User: The target is an Hpt domain-containing protein from Thalassomonas, possibly just one domain of it.

Target sequence: MLDLYMQQSRLYLDEISAAVTEDSQDKWQDRCHKMKGAAGSIGLKQLHAKLVVAEKFTEGQNQKRQLLTEILALNDSAVAAFKSWLEQL

Starting minibinder, 76 residues: SNSEEKAAKIRKLLKEIGIGSDDMSDDAKELAVKAVLGVQKGESKYLEKVKAYFDENDPDAGPIMAQLLTQIAEKV

The two are predicted to dock like this:
Amino acid sequence: MLDLYMQQSRLYLDEISAAVTEDSQDKWQDRCHKMKGAAGSIGLKQLHAKLVVAEKFTEGQNQKRQLLTEILALNDSAVAAFKSWLEQL
Amino acid sequence: SNSEEKAAKIRKLLKEIGIGSDDMSDDAKELAVKAVLGVQKGESKYLEKVKAYFDENDPDAGPIMAQLLTQIAEKV
């Protein structure tokens, strides 16, 4: 399962990426917050912790691109691990 | 089978994935256990209470957790 999380996280990640391109702190914070809530609701602890930091991050575009790269990698790993856990039930 | 044994198994599974870690109280976590059991009986009241636990600033958290709890109910 996870279809709703995967749909919503993809949307949020696209908007986070757009926030970096647009240099919009408000959009960055809003979308990181929403993704943080989604990740937390299904127990993606490492990703959630990363998004707590990211939501408050105010550095420039290059640093945010690097942070987004880390978030993307954590989300991919978290989703794969969670799918494996669900299949073992 | 024994409803108490199912509750214990569900509680263990939810703890393994860390649902609501630091963000959910023990009472809210027990509400999630009741939601899973309720879905197995065709009841939605506890699932709706879990969905209402999350505030308006996290609009997808409740629905996402509810979908997970329903899927767990199908497997246990």
């Amino acid at each position: 399962m996870l279809d709703l999380y995967m749909q919503q996280s993809r949307l949020y990640l696209d908007e986070i990426s757009a926030a970096v391109t647009e240099d919009s702190q408000d959009k960055w914070q809003d979308r990181c917050h929403k993704m943080k809530g989604a990740a937390g609701s299904i127990g993606l602890k490492q990703l959630h912790a990363k998004l707590v930091v990211a939501e408050k991050f105010t550095e420039g575009q290059n640093q945010k691109r690097q942070l987004l790269t880390e978030i993307l990698a954590l989300n991919d790993s978290a989703v794969a691990a969670f799918k494996s856990w669900l299949e073992q039930l | 089978s024994n409803s108490e044994e199912k509750a214990a198994k569900i509680r263990k599974l939810l703890k393994e994935i860390g649902i609501g870690s630091d963000d959910m109280s023990d009472d809210a976590k027990e509400l999630a256990v009741k939601a899973v059991l309720g879905v197995q009986k065709g009841e939605s009241k506890y699932l709706e209470k879990v969905k209402a636990y999350f505030d308006e600033n996290d609009p997808d958290a409740g629905p996402i957790m509810a979908q997970l709890l329903t899927q767990i109910a199908e497997k246990v």

Where does the binder sit?

Advisor: It covers a mostly helical surface. Binder helix 4 runs past target Q8, L4, I42 and M1, while helix 1 meets target F82, W85 and L89. All structures and binding effects here are computed, not measured. Each mutant is compared with the baseline, the best design so far.

User: What does Q to L at position 67 do?

Advisor: Binder Q67, in helix 4, touches target M1 and hydrogen-bonds to the backbone of target L4. The mutation is predicted to be very harmful, leaving no reliable binding pose. Leucine's side chain cannot make that bond, a likely cause.

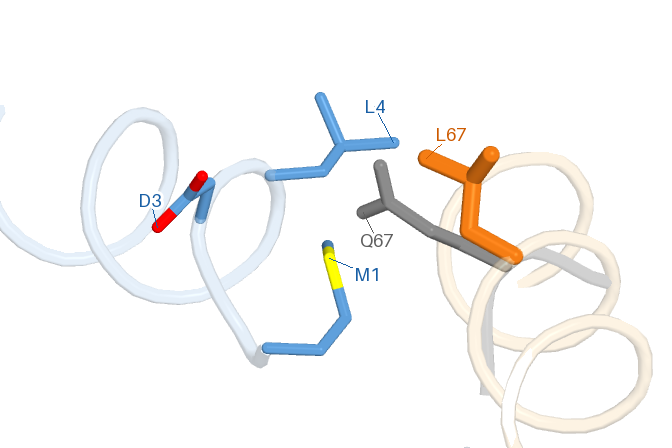
Q to L at position 67 is overlaid on the earlier pose, with the old side chain gray, the new one orange and target M1, D3 and L4 blue. The close-ups each come from a single predicted structure, whose polar contacts are dashed; the text goes by what most predictions agree on, which may be fewer bonds.

User: And I to V at position 17?

Advisor: Binder I17, in helix 1, rests against target F82 and W85. The modelled interaction gets stronger, and this becomes the baseline. Valine keeps both partners and may fit their rings more easily. Target I42 gains binder I64 but loses I19, and binder L13 leaves target W85.

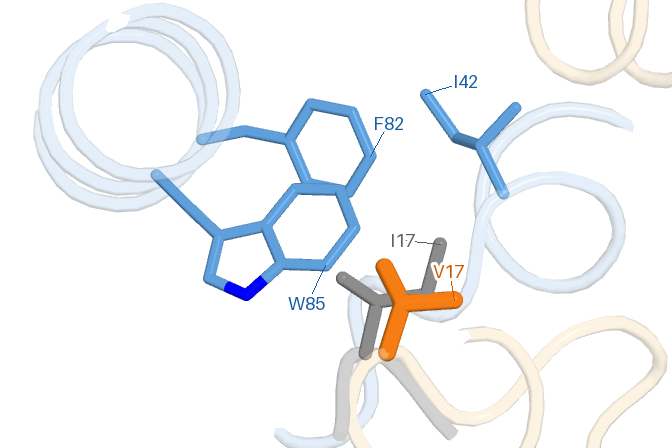
I to V at position 17 is shown with target I42, F82 and W85.

User: What about L to V at position 68?

Advisor: Binder L68, in helix 4, lies against target I42 and F82. The mutation is predicted to be helpful and is kept. Valine holds the same partners, while binder L13 and I72 meet target W85 and binder I19 regains target I42. A shorter side chain probably lets its neighbours settle closer.

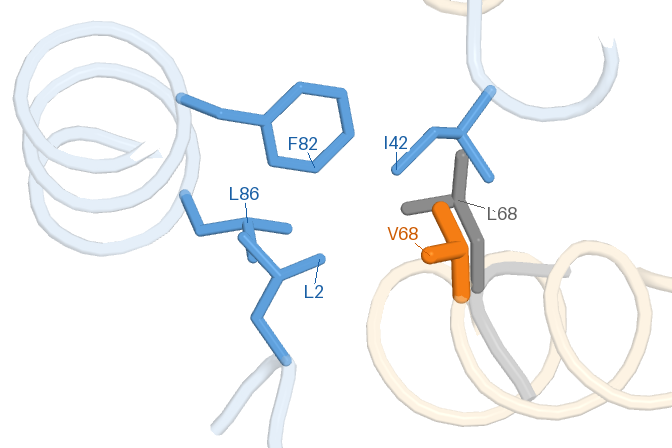
L to V at position 68 appears with target L2, I42, F82 and L86.

User: K to E at position 15, with Q to E at position 71?

Advisor: Binder K15, in helix 1, has no lasting contact; Q71, in helix 4, touches target M1 and hydrogen-bonds to target L2's backbone. The modelled interaction strengthens, and both mutations carry forward. Contacts are unchanged. Glutamate may suit the target's positive amino terminus, but neither mutation can be credited alone.

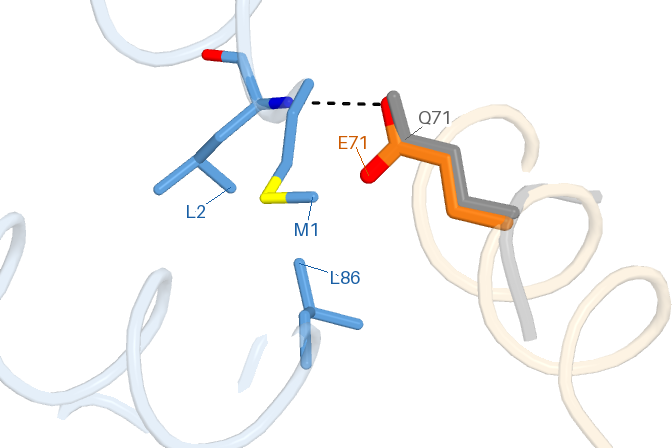
Q to E at position 71 is shown with target M1, L2 and L86.

User: How does N to Q at position 57 fare?

Advisor: Binder N57, in a loop, grazes target H33 and K34. This mutant's modelled interaction is weaker. Glutamine finds no stable partner, and binder P59, A61 and I64 lose contacts with target K34, S41 and A38, respectively, suggesting that the loop shifts.

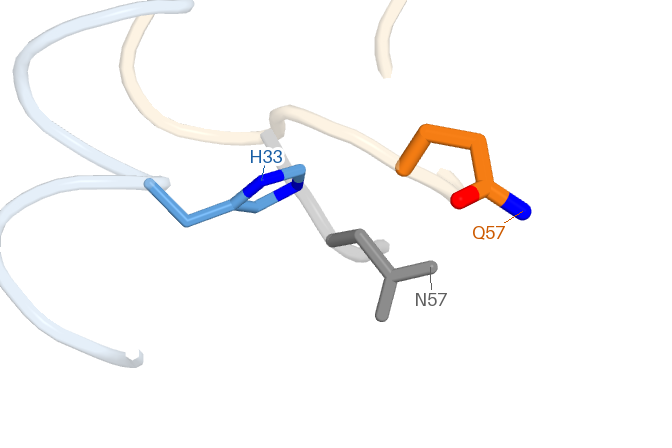
N to Q at position 57 appears beside target H33.

User: M to Y at position 65, with E to Q at position 71?

Advisor: Binder M65, in helix 4, brushes target S41 and I42; binder E71 engages target M1 and L2. The pair is predicted to be harmful. Tyrosine rests on target S41, and glutamine keeps the old partners and adds target L86, but binder P59 and K75 lose target K34 and L86. Added bulk or lost charge could be responsible.

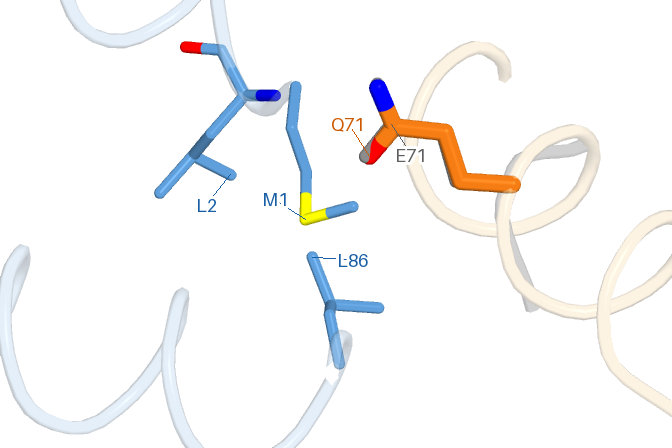
E to Q at position 71 is shown with target M1, L2 and L86.

User: D to L at position 60, plus P to K at position 63?

Advisor: In helix 4, binder D60 hydrogen-bonds to target Q8 and Y12, and binder P63 skims target L4. The modelled interaction gets much weaker, with no dependable pose. Lost hydrogen bonds or an altered helix start might explain it.

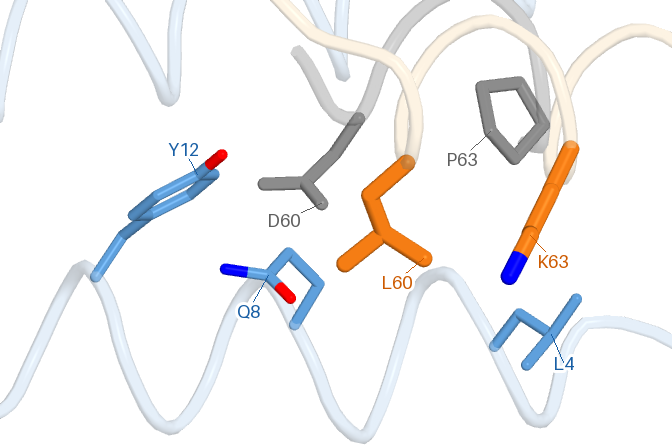
D to L at position 60 and P to K at position 63 appear with target L4, Q8 and Y12.

User: I to F at position 19, with M to Y at position 65?

Advisor: Binder I19, in a loop, sits against target I42, which binder M65 brushes along with target S41. Together the mutations are predicted to be very harmful. The rings meet target I42 and S41, respectively. Target S41 trades its hydrogen bond with binder A61 for one with G20, and binder P59 and I64 lose contacts. The rings may crowd this patch.

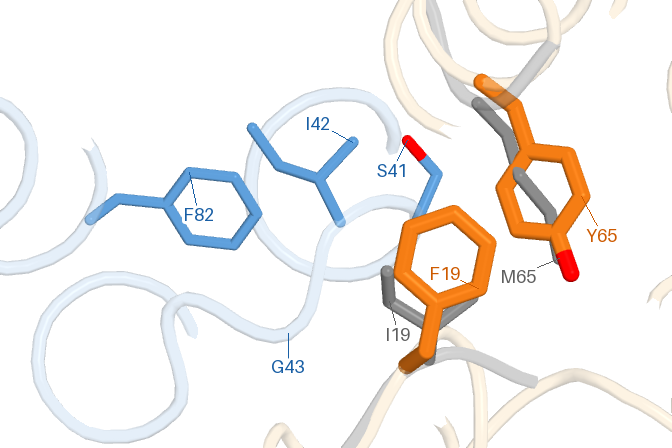
I to F at position 19 and M to Y at position 65 appear with target S41, I42, G43 and F82.

User: What about K to E at the binder's position 45?

Advisor: This helix 3 lysine has no persistent target contact. The mutation is predicted to be harmless, and the baseline stays. Glutamate finds no partner either, probably why the charge matters little.

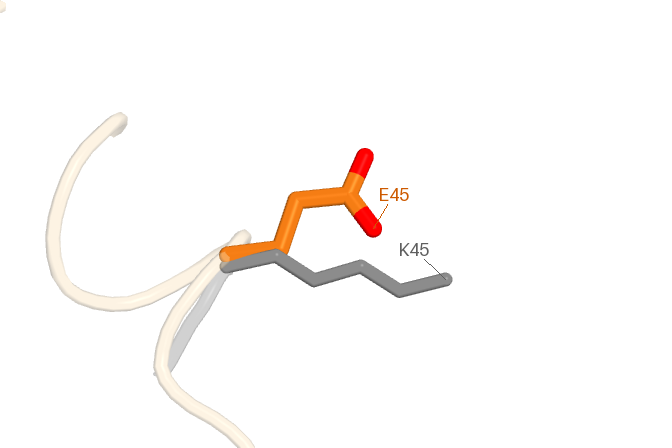
K to E at position 45 is shown with no target residue near enough to draw.

User: I to K at position 19, with D to F at position 22?

Advisor: Binder I19 contacts target I42, and D22, in the same binder loop, just reaches target K45. The modelled interaction weakens greatly, and no trustworthy pose emerges. Placing a charge against hydrophobic target I42 is a plausible cost, though phenylalanine may contribute.

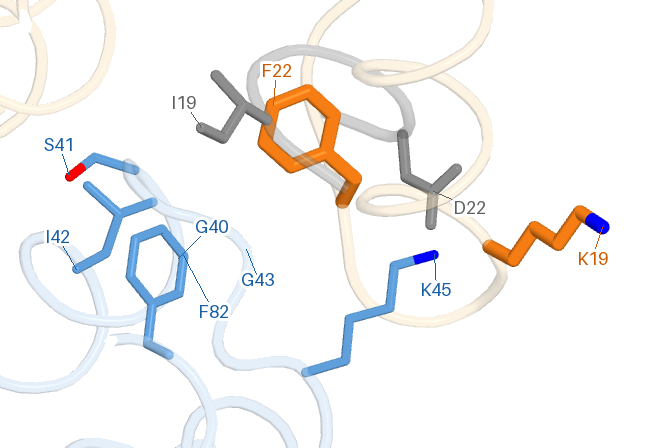
I to K at position 19 and D to F at position 22 are overlaid on the earlier pose near target G40, I42, K45 and F82.

User: And P to G at position 59?

Advisor: Binder P59, just before helix 4, leans on target K34. Replacing it is predicted to be very harmful. That contact disappears, as does binder A61's bond to target S41. Glycine probably loosens a loop that proline braces.

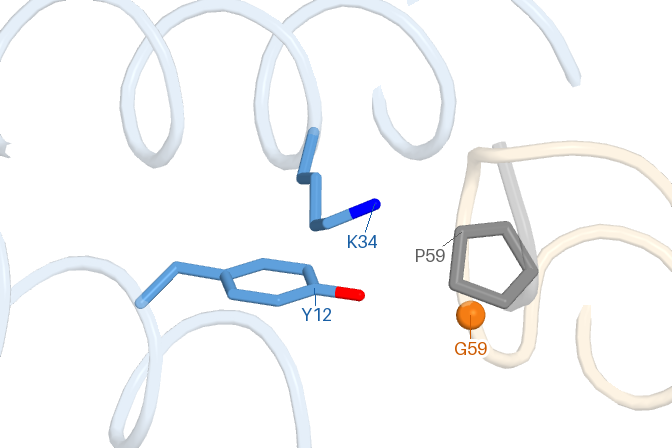
P to G at position 59 is shown with target Y12 and K34.

User: What happens with A to Y at position 61?

Advisor: Binder A61, in helix 4, hydrogen-bonds through its backbone to target S41. The modelled interaction gets far weaker. Tyrosine bonds to target K34's backbone and covers target G37 and A38, and binder D58 gains a salt bridge to target K34. However, binder P59 loses that lysine, and binder I64 loses target A38 and I42. The ring seems to displace more useful packing.

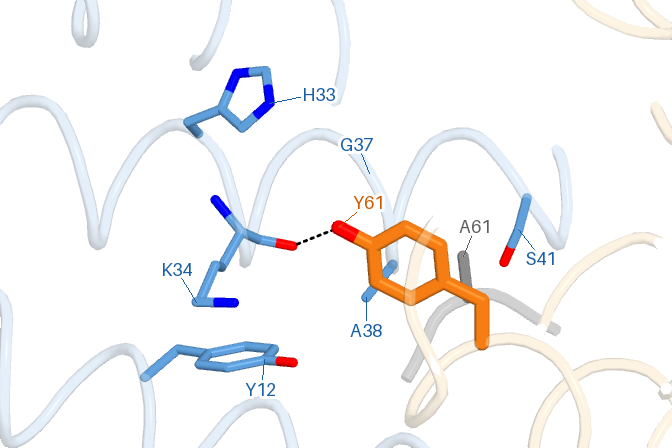
A to Y at position 61 appears with target K34, G37, A38 and S41.

User: V to L at position 68?

Advisor: Binder V68 touches target I42 and F82. Restoring leucine is predicted to be very harmful. Those partners remain, but binder I64, E71 and I72 lose target Q8, L2 and W85, respectively. Leucine may prop the helix away.

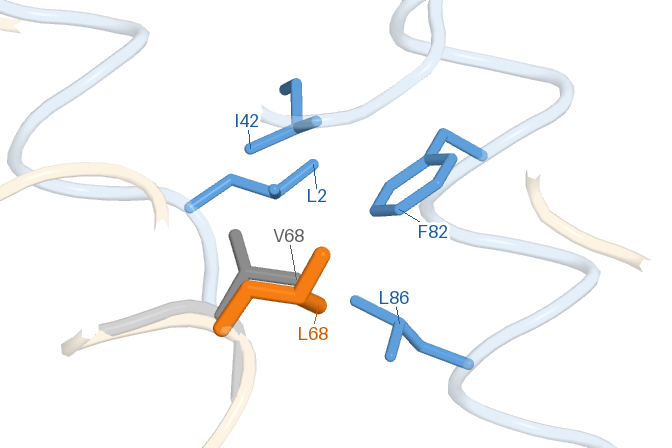
V to L at position 68 is shown with target L2, I42, F82 and L86.

User: How about E to N at position 71?

Advisor: Binder E71 touches target M1 and bonds to target L2's backbone. The modelled interaction becomes much weaker, without a reliable pose. Asparagine may be too short for the bond that glutamate and glutamine both make.

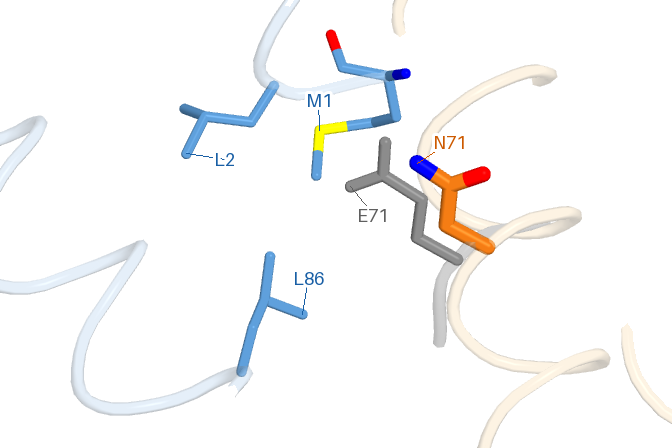
E to N at position 71 appears with target M1, L2 and L86.

User: I to V at position 19?

Advisor: Binder I19 rests on target I42. The swap is predicted to be harmless, though it is not kept. Valine preserves that hydrophobic contact, which apparently suffices even as binder I64 loses target A38.

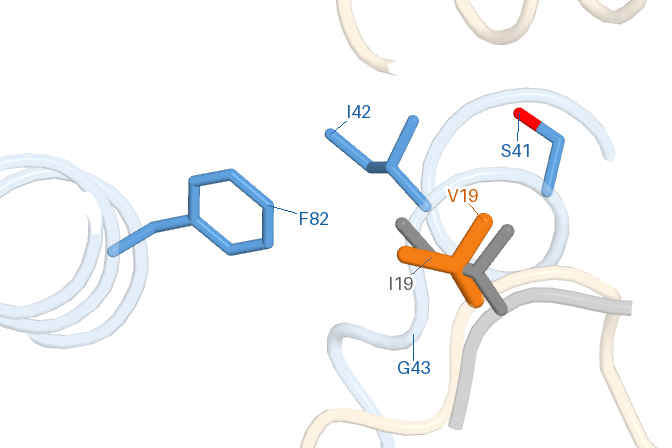
I to V at position 19 is shown with target S41, I42, G43 and F82.

User: D to I at position 22, with D to Y at position 60?

Advisor: Binder D22 grazes target K45, and binder D60 bonds to target Q8 and Y12. The pair is predicted to be helpful and joins the baseline. Isoleucine nestles against target G40, G43, K45 and H48, while tyrosine trades hydrogen bonds for packing against target L4 and Q8. New nonpolar contact probably helps, but this mutant alone cannot say where.

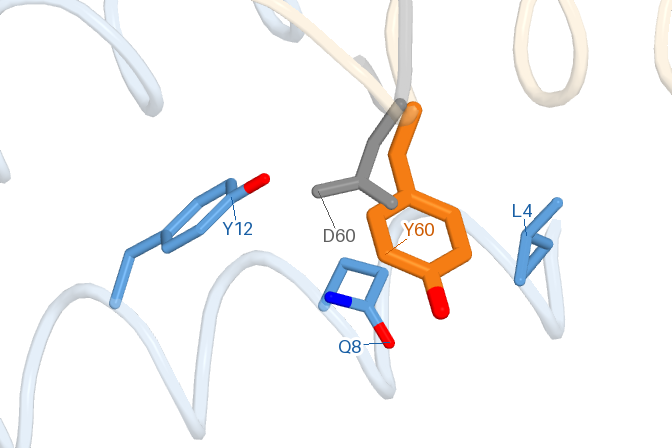
D to Y at position 60 appears with target L4, Q8 and Y12.

User: What does Y to D at position 60 do alone?

Advisor: Binder Y60 lies against target L4 and Q8. The modelled interaction is about unchanged, so tyrosine stays. Aspartate recovers its bonds to target Q8 and Y12 as other contacts shift. Either residue seems to serve, pointing to position 22 for the preceding gain.

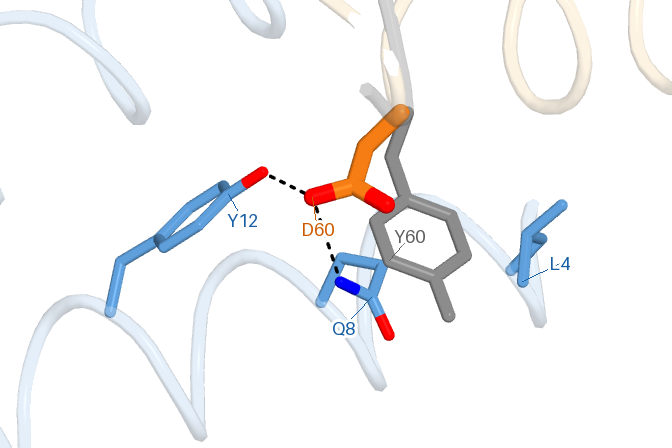
Y to D at position 60 is shown with target L4, Q8 and Y12.

User: And I to D at position 22?

Advisor: Binder I22 contacts target G40, G43, K45 and H48. This reversal is predicted to be harmful. Aspartate holds none of them, supporting the idea that this glycine-lined patch suits a nonpolar side chain.

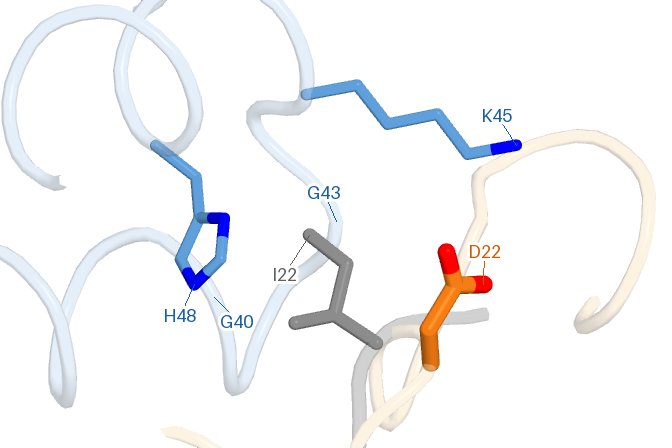
I to D at position 22 appears with target G40, G43, K45 and H48.

User: Which design comes out best?

Advisor: It carries binder E15, V17, I22, Y60, V68 and E71. Its modelled interaction is far stronger than the starting design's, and its interface is confidently predicted.

Its sequence: SNSEEKAAKIRKLLEEVGIGSIDMSDDAKELAVKAVLGVQKGESKYLEKVKAYFDENDPYAGPIMAQVLTEIAEKV

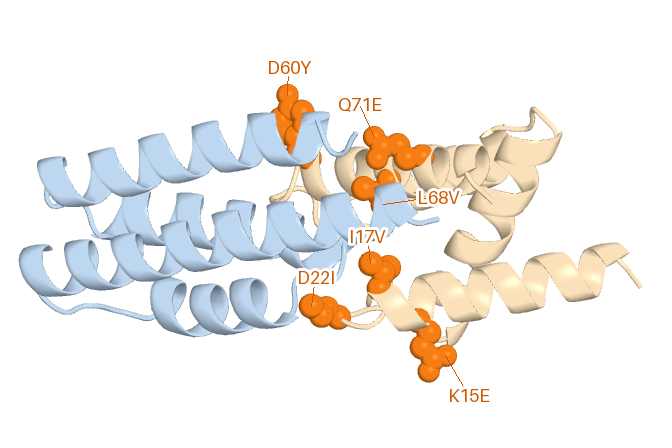
The whole complex shows the target in pale blue, the binder in pale orange and side chains that differ from the start as orange spheres.

User: What does this target want from a binder?

Advisor: The predictions favor compact hydrophobic side chains facing target I42, F82 and W85: valine at binder positions 17 and 68 and isoleucine or valine at 19, supported by binder L13, I64 and I72. They also favor isoleucine at 22, and glutamine at 67 and probably glutamate at 71 to reach the target's amino-terminal backbone. Position 60 accepts aspartate or tyrosine, while binder N57, P59 and A61 are best retained.

They disfavor leucine at 67 or 68, asparagine at 71, glycine at 59 and tyrosine at 61. Rings at 19 or 65 and lysine at 19 also look unfavorable, though that evidence comes only from paired mutations.